Mutating a minibinder against the immunity protein Imm1

The target was the immunity protein Imm1 from Cyanophyceae: MFVLDLSVEKWVGPLDEGHLIDNPTWQQIESAICELDGKTKTLVTLGADEETYMTIGGGKGGKYIVSVTFDNIDFYNSVDRSLGSKMEKLVVGGQLGNYPAKISVDLQTALLAAQTFARSGELEESVTWENSESLAMVGSAR

The starting design was this minibinder: MEKKIVEVRKVFEVIDGKMYVTLLIYYIEGGEEKVKTVELPEATPKKLMELTTEEKILELLEQ

Modelled complex:
């Protein structure tokens, strides 16, 4: 597959006791995404190299933030255009953040986006993507 | 005196097209709440996991 590593969280209090899986199978990636709960597992990272990766964050209430970069400079977020810019709280990377509702997507959308990226390194065409202009990739400071 | 880590917050900034992370490490020492701010070099989510283990955080508090 295009993706060469998978990072999985395990929050124990303020510290992440997660791990890295080298050369993951799609089944391992799918399971990691499905296990996101917004509590002890709040971020999954699919890595191809130091500059090319996808993050899937959240999980609480069936809401996910999906972000992709190919150069560690420009980032693209999946978007649900039926939702507005009203801010919603999600835990991503063990950290409570504020995110526009429109960049949160459901599990089915997150899995589809992840499958296309993991297999071919492409942005899934049936998903709407927008360039991120935020200083923070997927989280924000409080 | 033993330090107990309470929270590690990450503040992400993009400067000149590169992502940087500042850690705010909240901890208790001698019954008092303290905070240390550490600016990490350019980081990715994968590198952050390696840099924010308990061992690494405790090392940062001793600098």
């Amino acid at each position: 597959m295009f993706v060469l590593d998978l990072s999985v969280e395990k929050w124990v209090g303020p510290l992440d006791e997660g791990h890295l899986i080298d050369n993951p199978t799609w089944q391992q990636i799918e399971s990691a995404i499905c296990e996101l709960d917004g509590k002890t597992k709040t971020l999954v990272t699919l890595g191809a190299d130091e500059e090319t990766y996808m993050t899937i964050g959240g999980g609480k209430g069936g809401k996910y933030i999906v972000s992709v970069t190919f150069d560690n400079i420009d980032f693209y977020n999946s978007v649900d255009r039926s939702l507005g810019s009203k801010m919603e709280k999600l835990v991503v990377g063990g950290q409570l953040g504020n995110y526009p509702a429109k960049i949160s997507v459901d599990l089915q959308t997150a899995l589809l986006a992840a499958q296309t990226f993991a297999r071919s390194g492409e942005l899934e065409e049936s998903v709407t993507w927008e360039n991120s202009e935020s200083l923070a990739m997927v989280g924000s400071a409080r | 005196m033993e330090k107990k880590i309470v929270e590690v917050r990450k503040v992400f900034e993009v400067i000149d097209g590169k992502m940087y992370v500042t850690l705010l490490i909240y901890y208790i020492e001698g019954g008092e709440e303290k905070v240390k701010t550490v600016e990490l070099p350019e980081a990715t989510p994968k590198k952050l996991m390696e840099l924010t283990t308990e061992e690494k955080i405790l090392e940062l508090l001793e600098q």

Every structure and binding outcome described here was computed rather than measured.

Carrying E to D at position 7 and P to E at position 45, the binder was predicted to be greatly impaired in binding relative to the starting design. The mutant had no reliable placement on the target. Binder E7 had only grazed target P14, whereas P45, in the first helix, had rested against target T45 and Y53. A charged glutamate may be a poor substitute for that rigid, nonpolar ring, though either mutation could have been responsible.

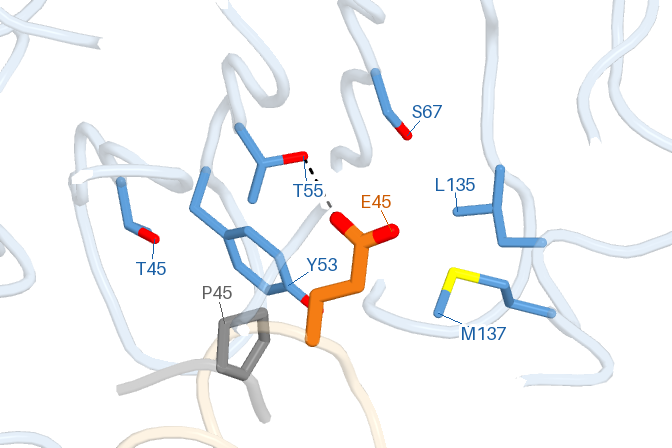
P to E at position 45 near target T45 and Y53, with the old side chain gray, the new one orange and target residues blue. These views use one predicted model apiece and draw its polar contacts as dashes; the text follows the consensus of the predictions, so the two can differ.

With K to A at position 10, the modelled binder appeared to bind much less tightly than the starting design. K10, in the first strand, had made a backbone hydrogen bond to target Q95, and the mutant found no convincing pose. Alanine keeps the backbone atoms, so the lysine side chain probably mattered too.

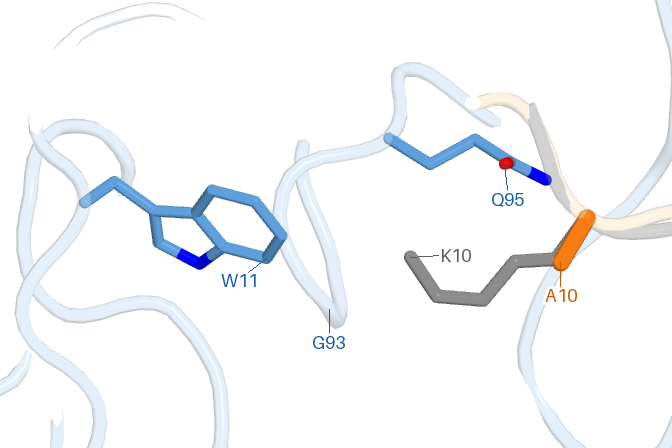
K to A at position 10, overlaid on the earlier pose, near target W11 and Q95.

According to the prediction, K to Y at position 10 made the binder far worse at holding the target. Again no dependable complex formed, suggesting that bulk could not replace lysine's flexibility or charge. The starting design remained the current lead.

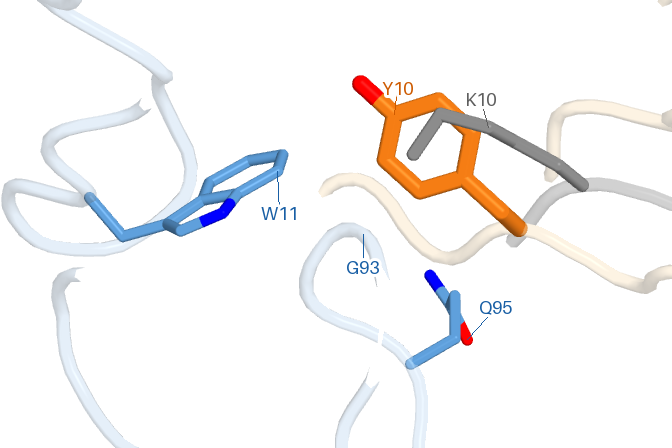
K to Y at position 10 near target W11 and Q95.

Carrying K to R at position 10 and T to G at position 52, the binder was improved in predicted binding and became the current lead. R10 kept the backbone bond to target Q95 and lay against target W11 and Q95, as suits a flat, positive group beside an aromatic ring. Where T52 had skimmed target L15, G52 formed a backbone-to-backbone hydrogen bond with target D16, perhaps because glycine allowed a closer approach. Binder I57 also reached target L15. The two mutations' contributions could not be separated.

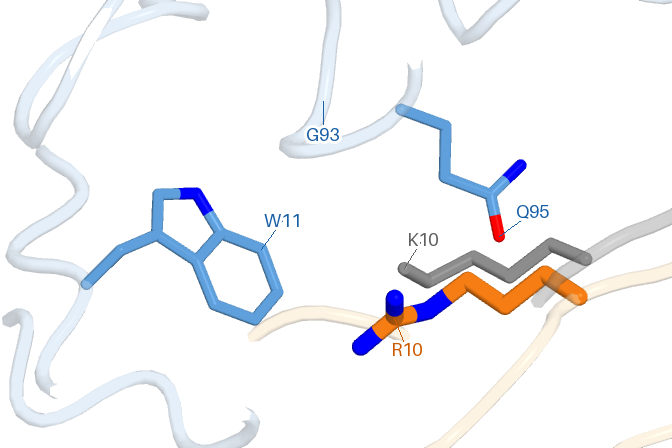
K to R at position 10 near target W11 and Q95.

With V to R at position 8 and G to N at position 52, the modelled binder appeared to bind far less tightly than the current lead. V8 had been marginal, while R8 met target W11 and hydrogen-bonded to the backbone of target P14. N52 still bonded to target D16, but the link between backbones vanished, as did binder I57's contact with target L15. The new contacts apparently did not compensate.

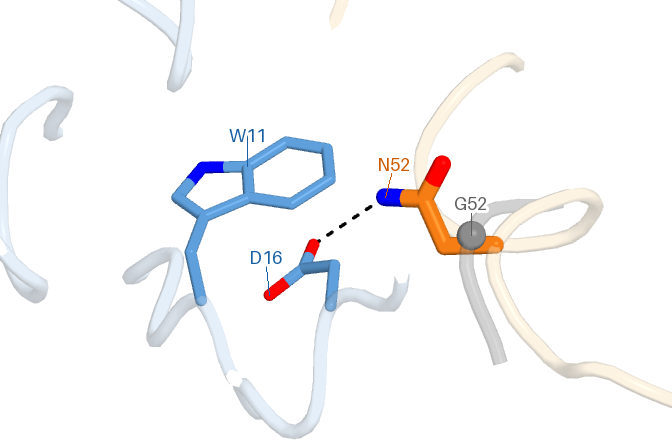
G to N at position 52 near target W11 and D16.

According to the prediction, G to R at position 17 and M to V at position 49 made the binder better at holding the target. In a loop where glycine had hardly reached target I73, R17 leaned on it and formed a salt bridge with target D74. M49 had contacted target S7, H19 and L20, while the smaller V49 sat against target G18 and H19. Binder M19 gained target N72, although I57 lost target L15. Either mutation may have helped, and both were carried forward.

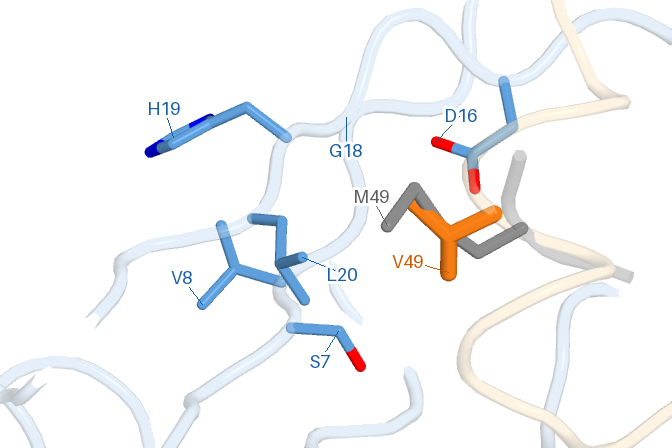
M to V at position 49 near target S7, G18, H19 and L20.

Carrying E to V at position 7 and E to R at position 50, the binder was impaired in predicted binding relative to the current lead. Before and after, these positions only brushed target P14 and L20, respectively. Elsewhere, binder F12 gained target M137, but M19 lost target N72 and binder R9 came close to target R142. Repulsion between those arginines may have contributed.

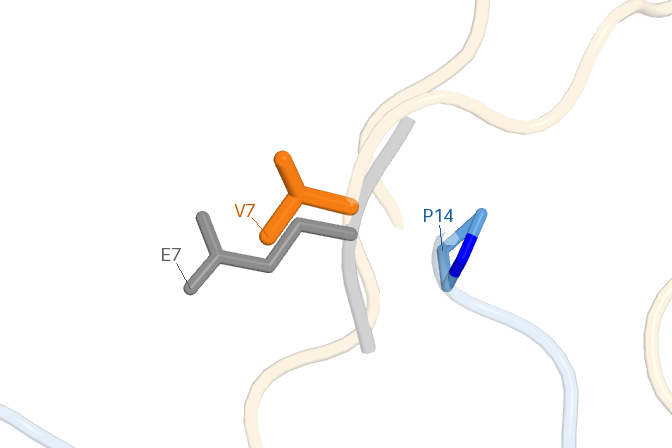
E to V at position 7 near target P14.

With R to L at position 17 and P to Q at position 45, the modelled binder appeared to bind much less tightly, and its placement was uncertain. Leucine could not reproduce the salt bridge to target D74, and polar glutamine may have suited target T45 and Y53 less well than proline.

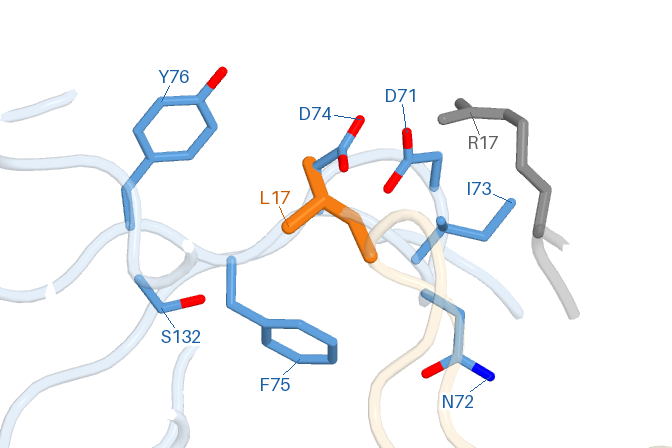
R to L at position 17, overlaid on the earlier pose, near target I73 and D74.

According to the prediction, R to Y at position 9 and G to D at position 52 made the binder far worse at holding the target. Y9 pressed on target Q95, which R9 had only grazed, and binder R10 added hydrogen bonds. However, D52 lost the backbone bond to target D16 and sat near the like charges of target D16 and E17. Binder I5 also lost target L15, and V49 lost target G18 and H19, suggesting a wider shift.

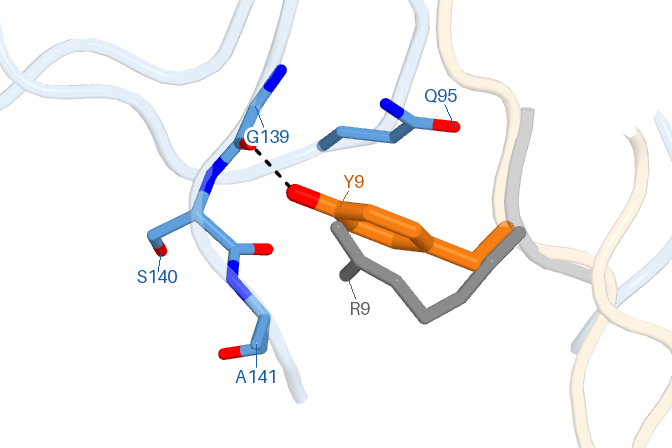
R to Y at position 9 near target Q95 and A141.

Carrying A to E at position 43 and E to L at position 54, the binder was severely impaired in predicted binding, with no credible pose. A43 had lightly touched target N72, where a larger, charged residue may not fit. E54 had lain against target L15, a seemingly good partner for leucine, so the contacts left the cause unclear.

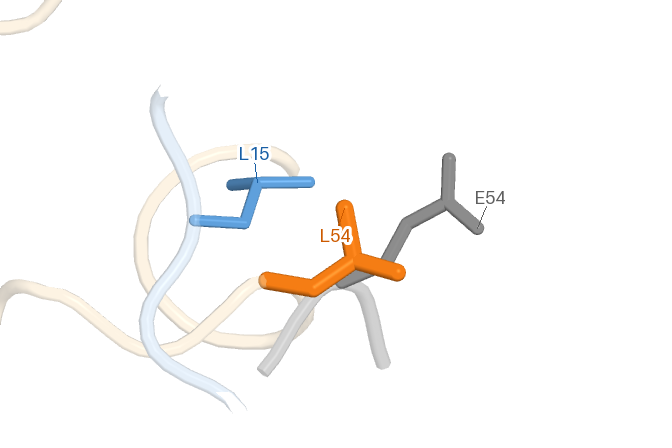
E to L at position 54 near target L15.

With R to I at position 17 and V to W at position 49, the modelled binder appeared to bind far less tightly and had no reliable position. Isoleucine gave up the charge that had paired with target D74, and tryptophan may have been too large for valine's place against target G18 and H19.

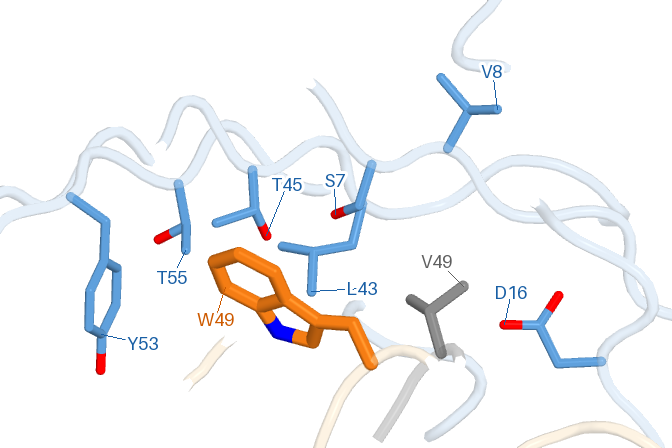
V to W at position 49, overlaid on the earlier pose, near target S7, V8 and D16.

According to the prediction, F to W at position 12 made the binder better at holding the target, and this mutant became the current lead. F12 had made no consistent contact, whereas the larger ring of W12 reached the nonpolar target V138. Binder A43 gained a backbone hydrogen bond to target N72, P45 met target M137, and K47 formed a salt bridge with target E50. Binder R17 lost its salt bridge to target D74, so that pairing seemed dispensable here.

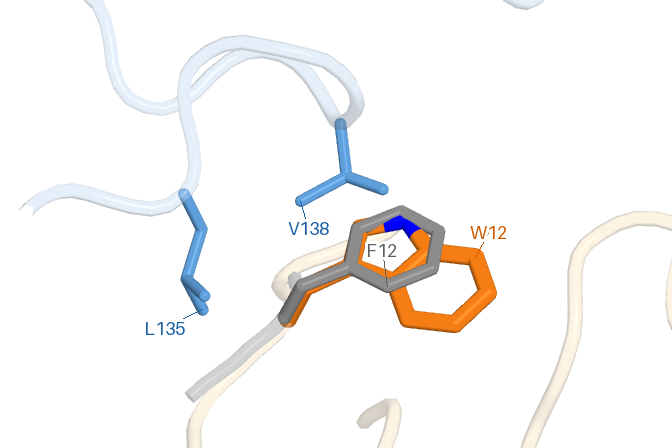
F to W at position 12 near target L135 and V138.

Carrying E to D at position 7 and M to L at position 19, the binder was greatly impaired in predicted binding relative to the current lead. Position 7 stayed peripheral. M19, in the second strand, had spanned target N72, F75 and L135, but L19 kept only N72, plausibly because branched leucine lacks methionine's reach. Binder I5, V14 and P45 also lost target P14, I73 and T45, respectively.

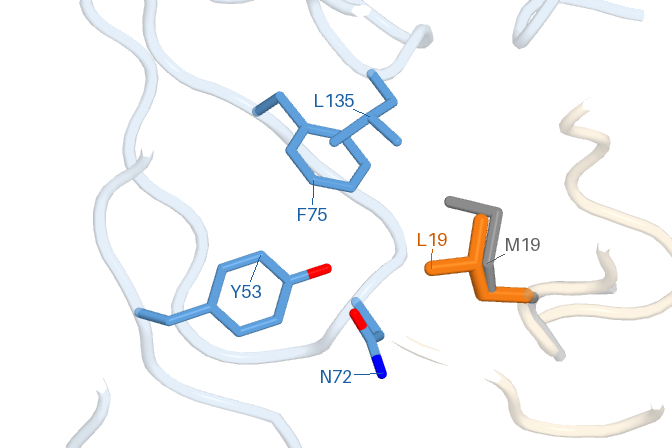
M to L at position 19 near target N72, F75 and L135.

With R to E at position 10 and E to D at position 13, the modelled binder appeared to bind much less tightly. E10 retained the backbone bond to target Q95 but not arginine's contact with target W11, while position 13 had no lasting contact either way. Binder R17 recovered its salt bridge, yet W12, P45 and V49 lost target V138, M137 and G18, respectively. The backbone bond alone was apparently insufficient.

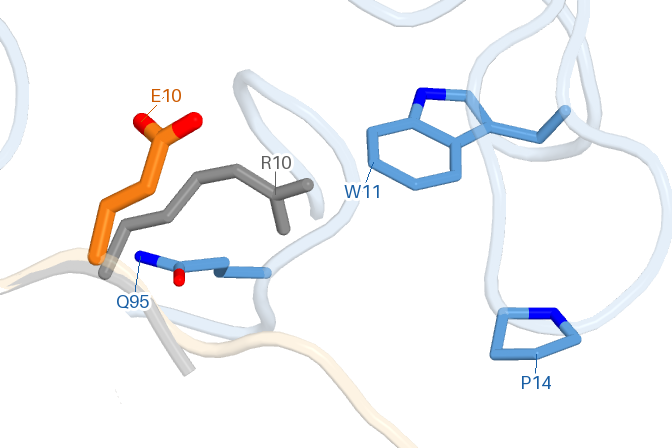
R to E at position 10 near target W11 and Q95.

According to the prediction, E to L at position 7 and R to L at position 10 made the binder far worse at holding the target. No trustworthy pose emerged. E7 had scarcely met target P14, so losing arginine beside target W11 and Q95 seemed the likelier cause.

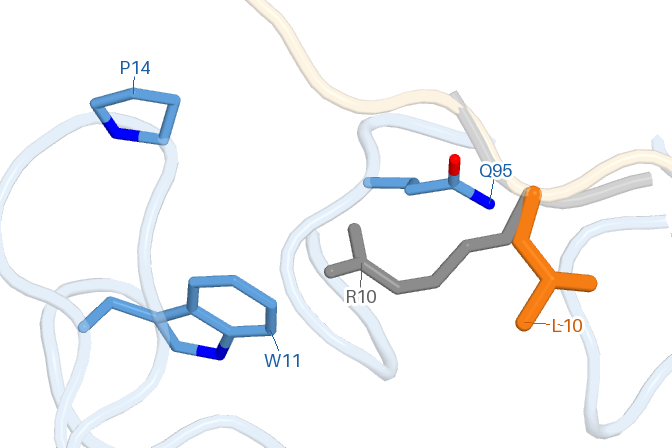
R to L at position 10, overlaid on the earlier pose, near target W11 and Q95.

Carrying P to L at position 45 and K to H at position 47, the binder was severely impaired in predicted binding and could not be placed reliably. P45 had nestled against target T45, Y53 and M137, and leucine preserved its nonpolar character but not its shape. Histidine, being shorter and mostly neutral, was unlikely to sustain K47's salt bridge with target E50.

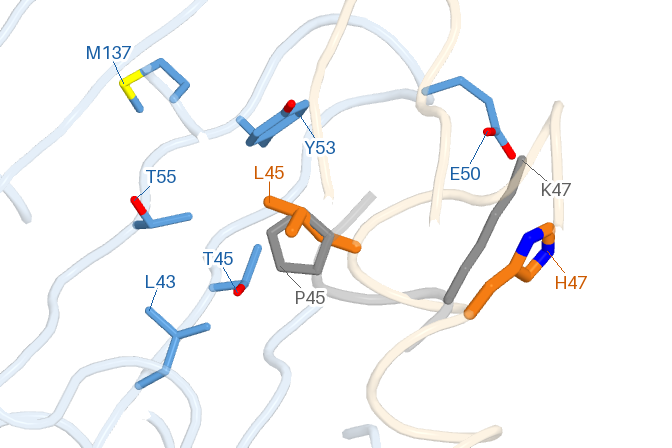
P to L at position 45 and K to H at position 47 near target T45, E50, Y53 and M137.

The best design combined R10, W12, R17, V49 and G52, and was predicted to bind far better than the start, with a confidently modelled interface: MEKKIVEVRRVWEVIDRKMYVTLLIYYIEGGEEKVKTVELPEATPKKLVELGTEEKILELLEQ

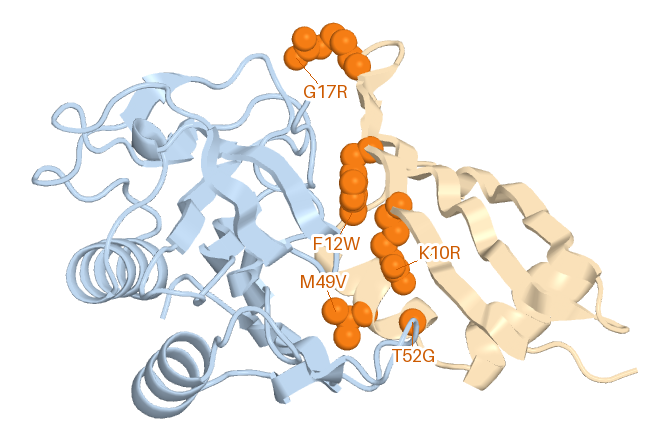
The final complex, with the target pale blue, the binder pale orange and side chains that differ from the start as orange spheres.

Against this target, the predictions favored a long, positive side chain at binder position 10, beside target W11 and Q95, and tryptophan at 12, against target V138. They also favored arginine at 17 by target I73, flexible methionine at 19 across target F75 and L135, proline at 45 against target T45 and Y53, compact valine at 49, and glycine at 52 for the backbone bond to target D16. Binder I5, E54 and I57 covered target L15, while K46 and K47 paired with target D5 and E50.

The predictions argued most directly against alanine or tyrosine at position 10. They also disfavored glutamate or leucine there, replacing P45 or G52, leucine at 19 and tryptophan at 49, although each of those was tested only alongside another mutation.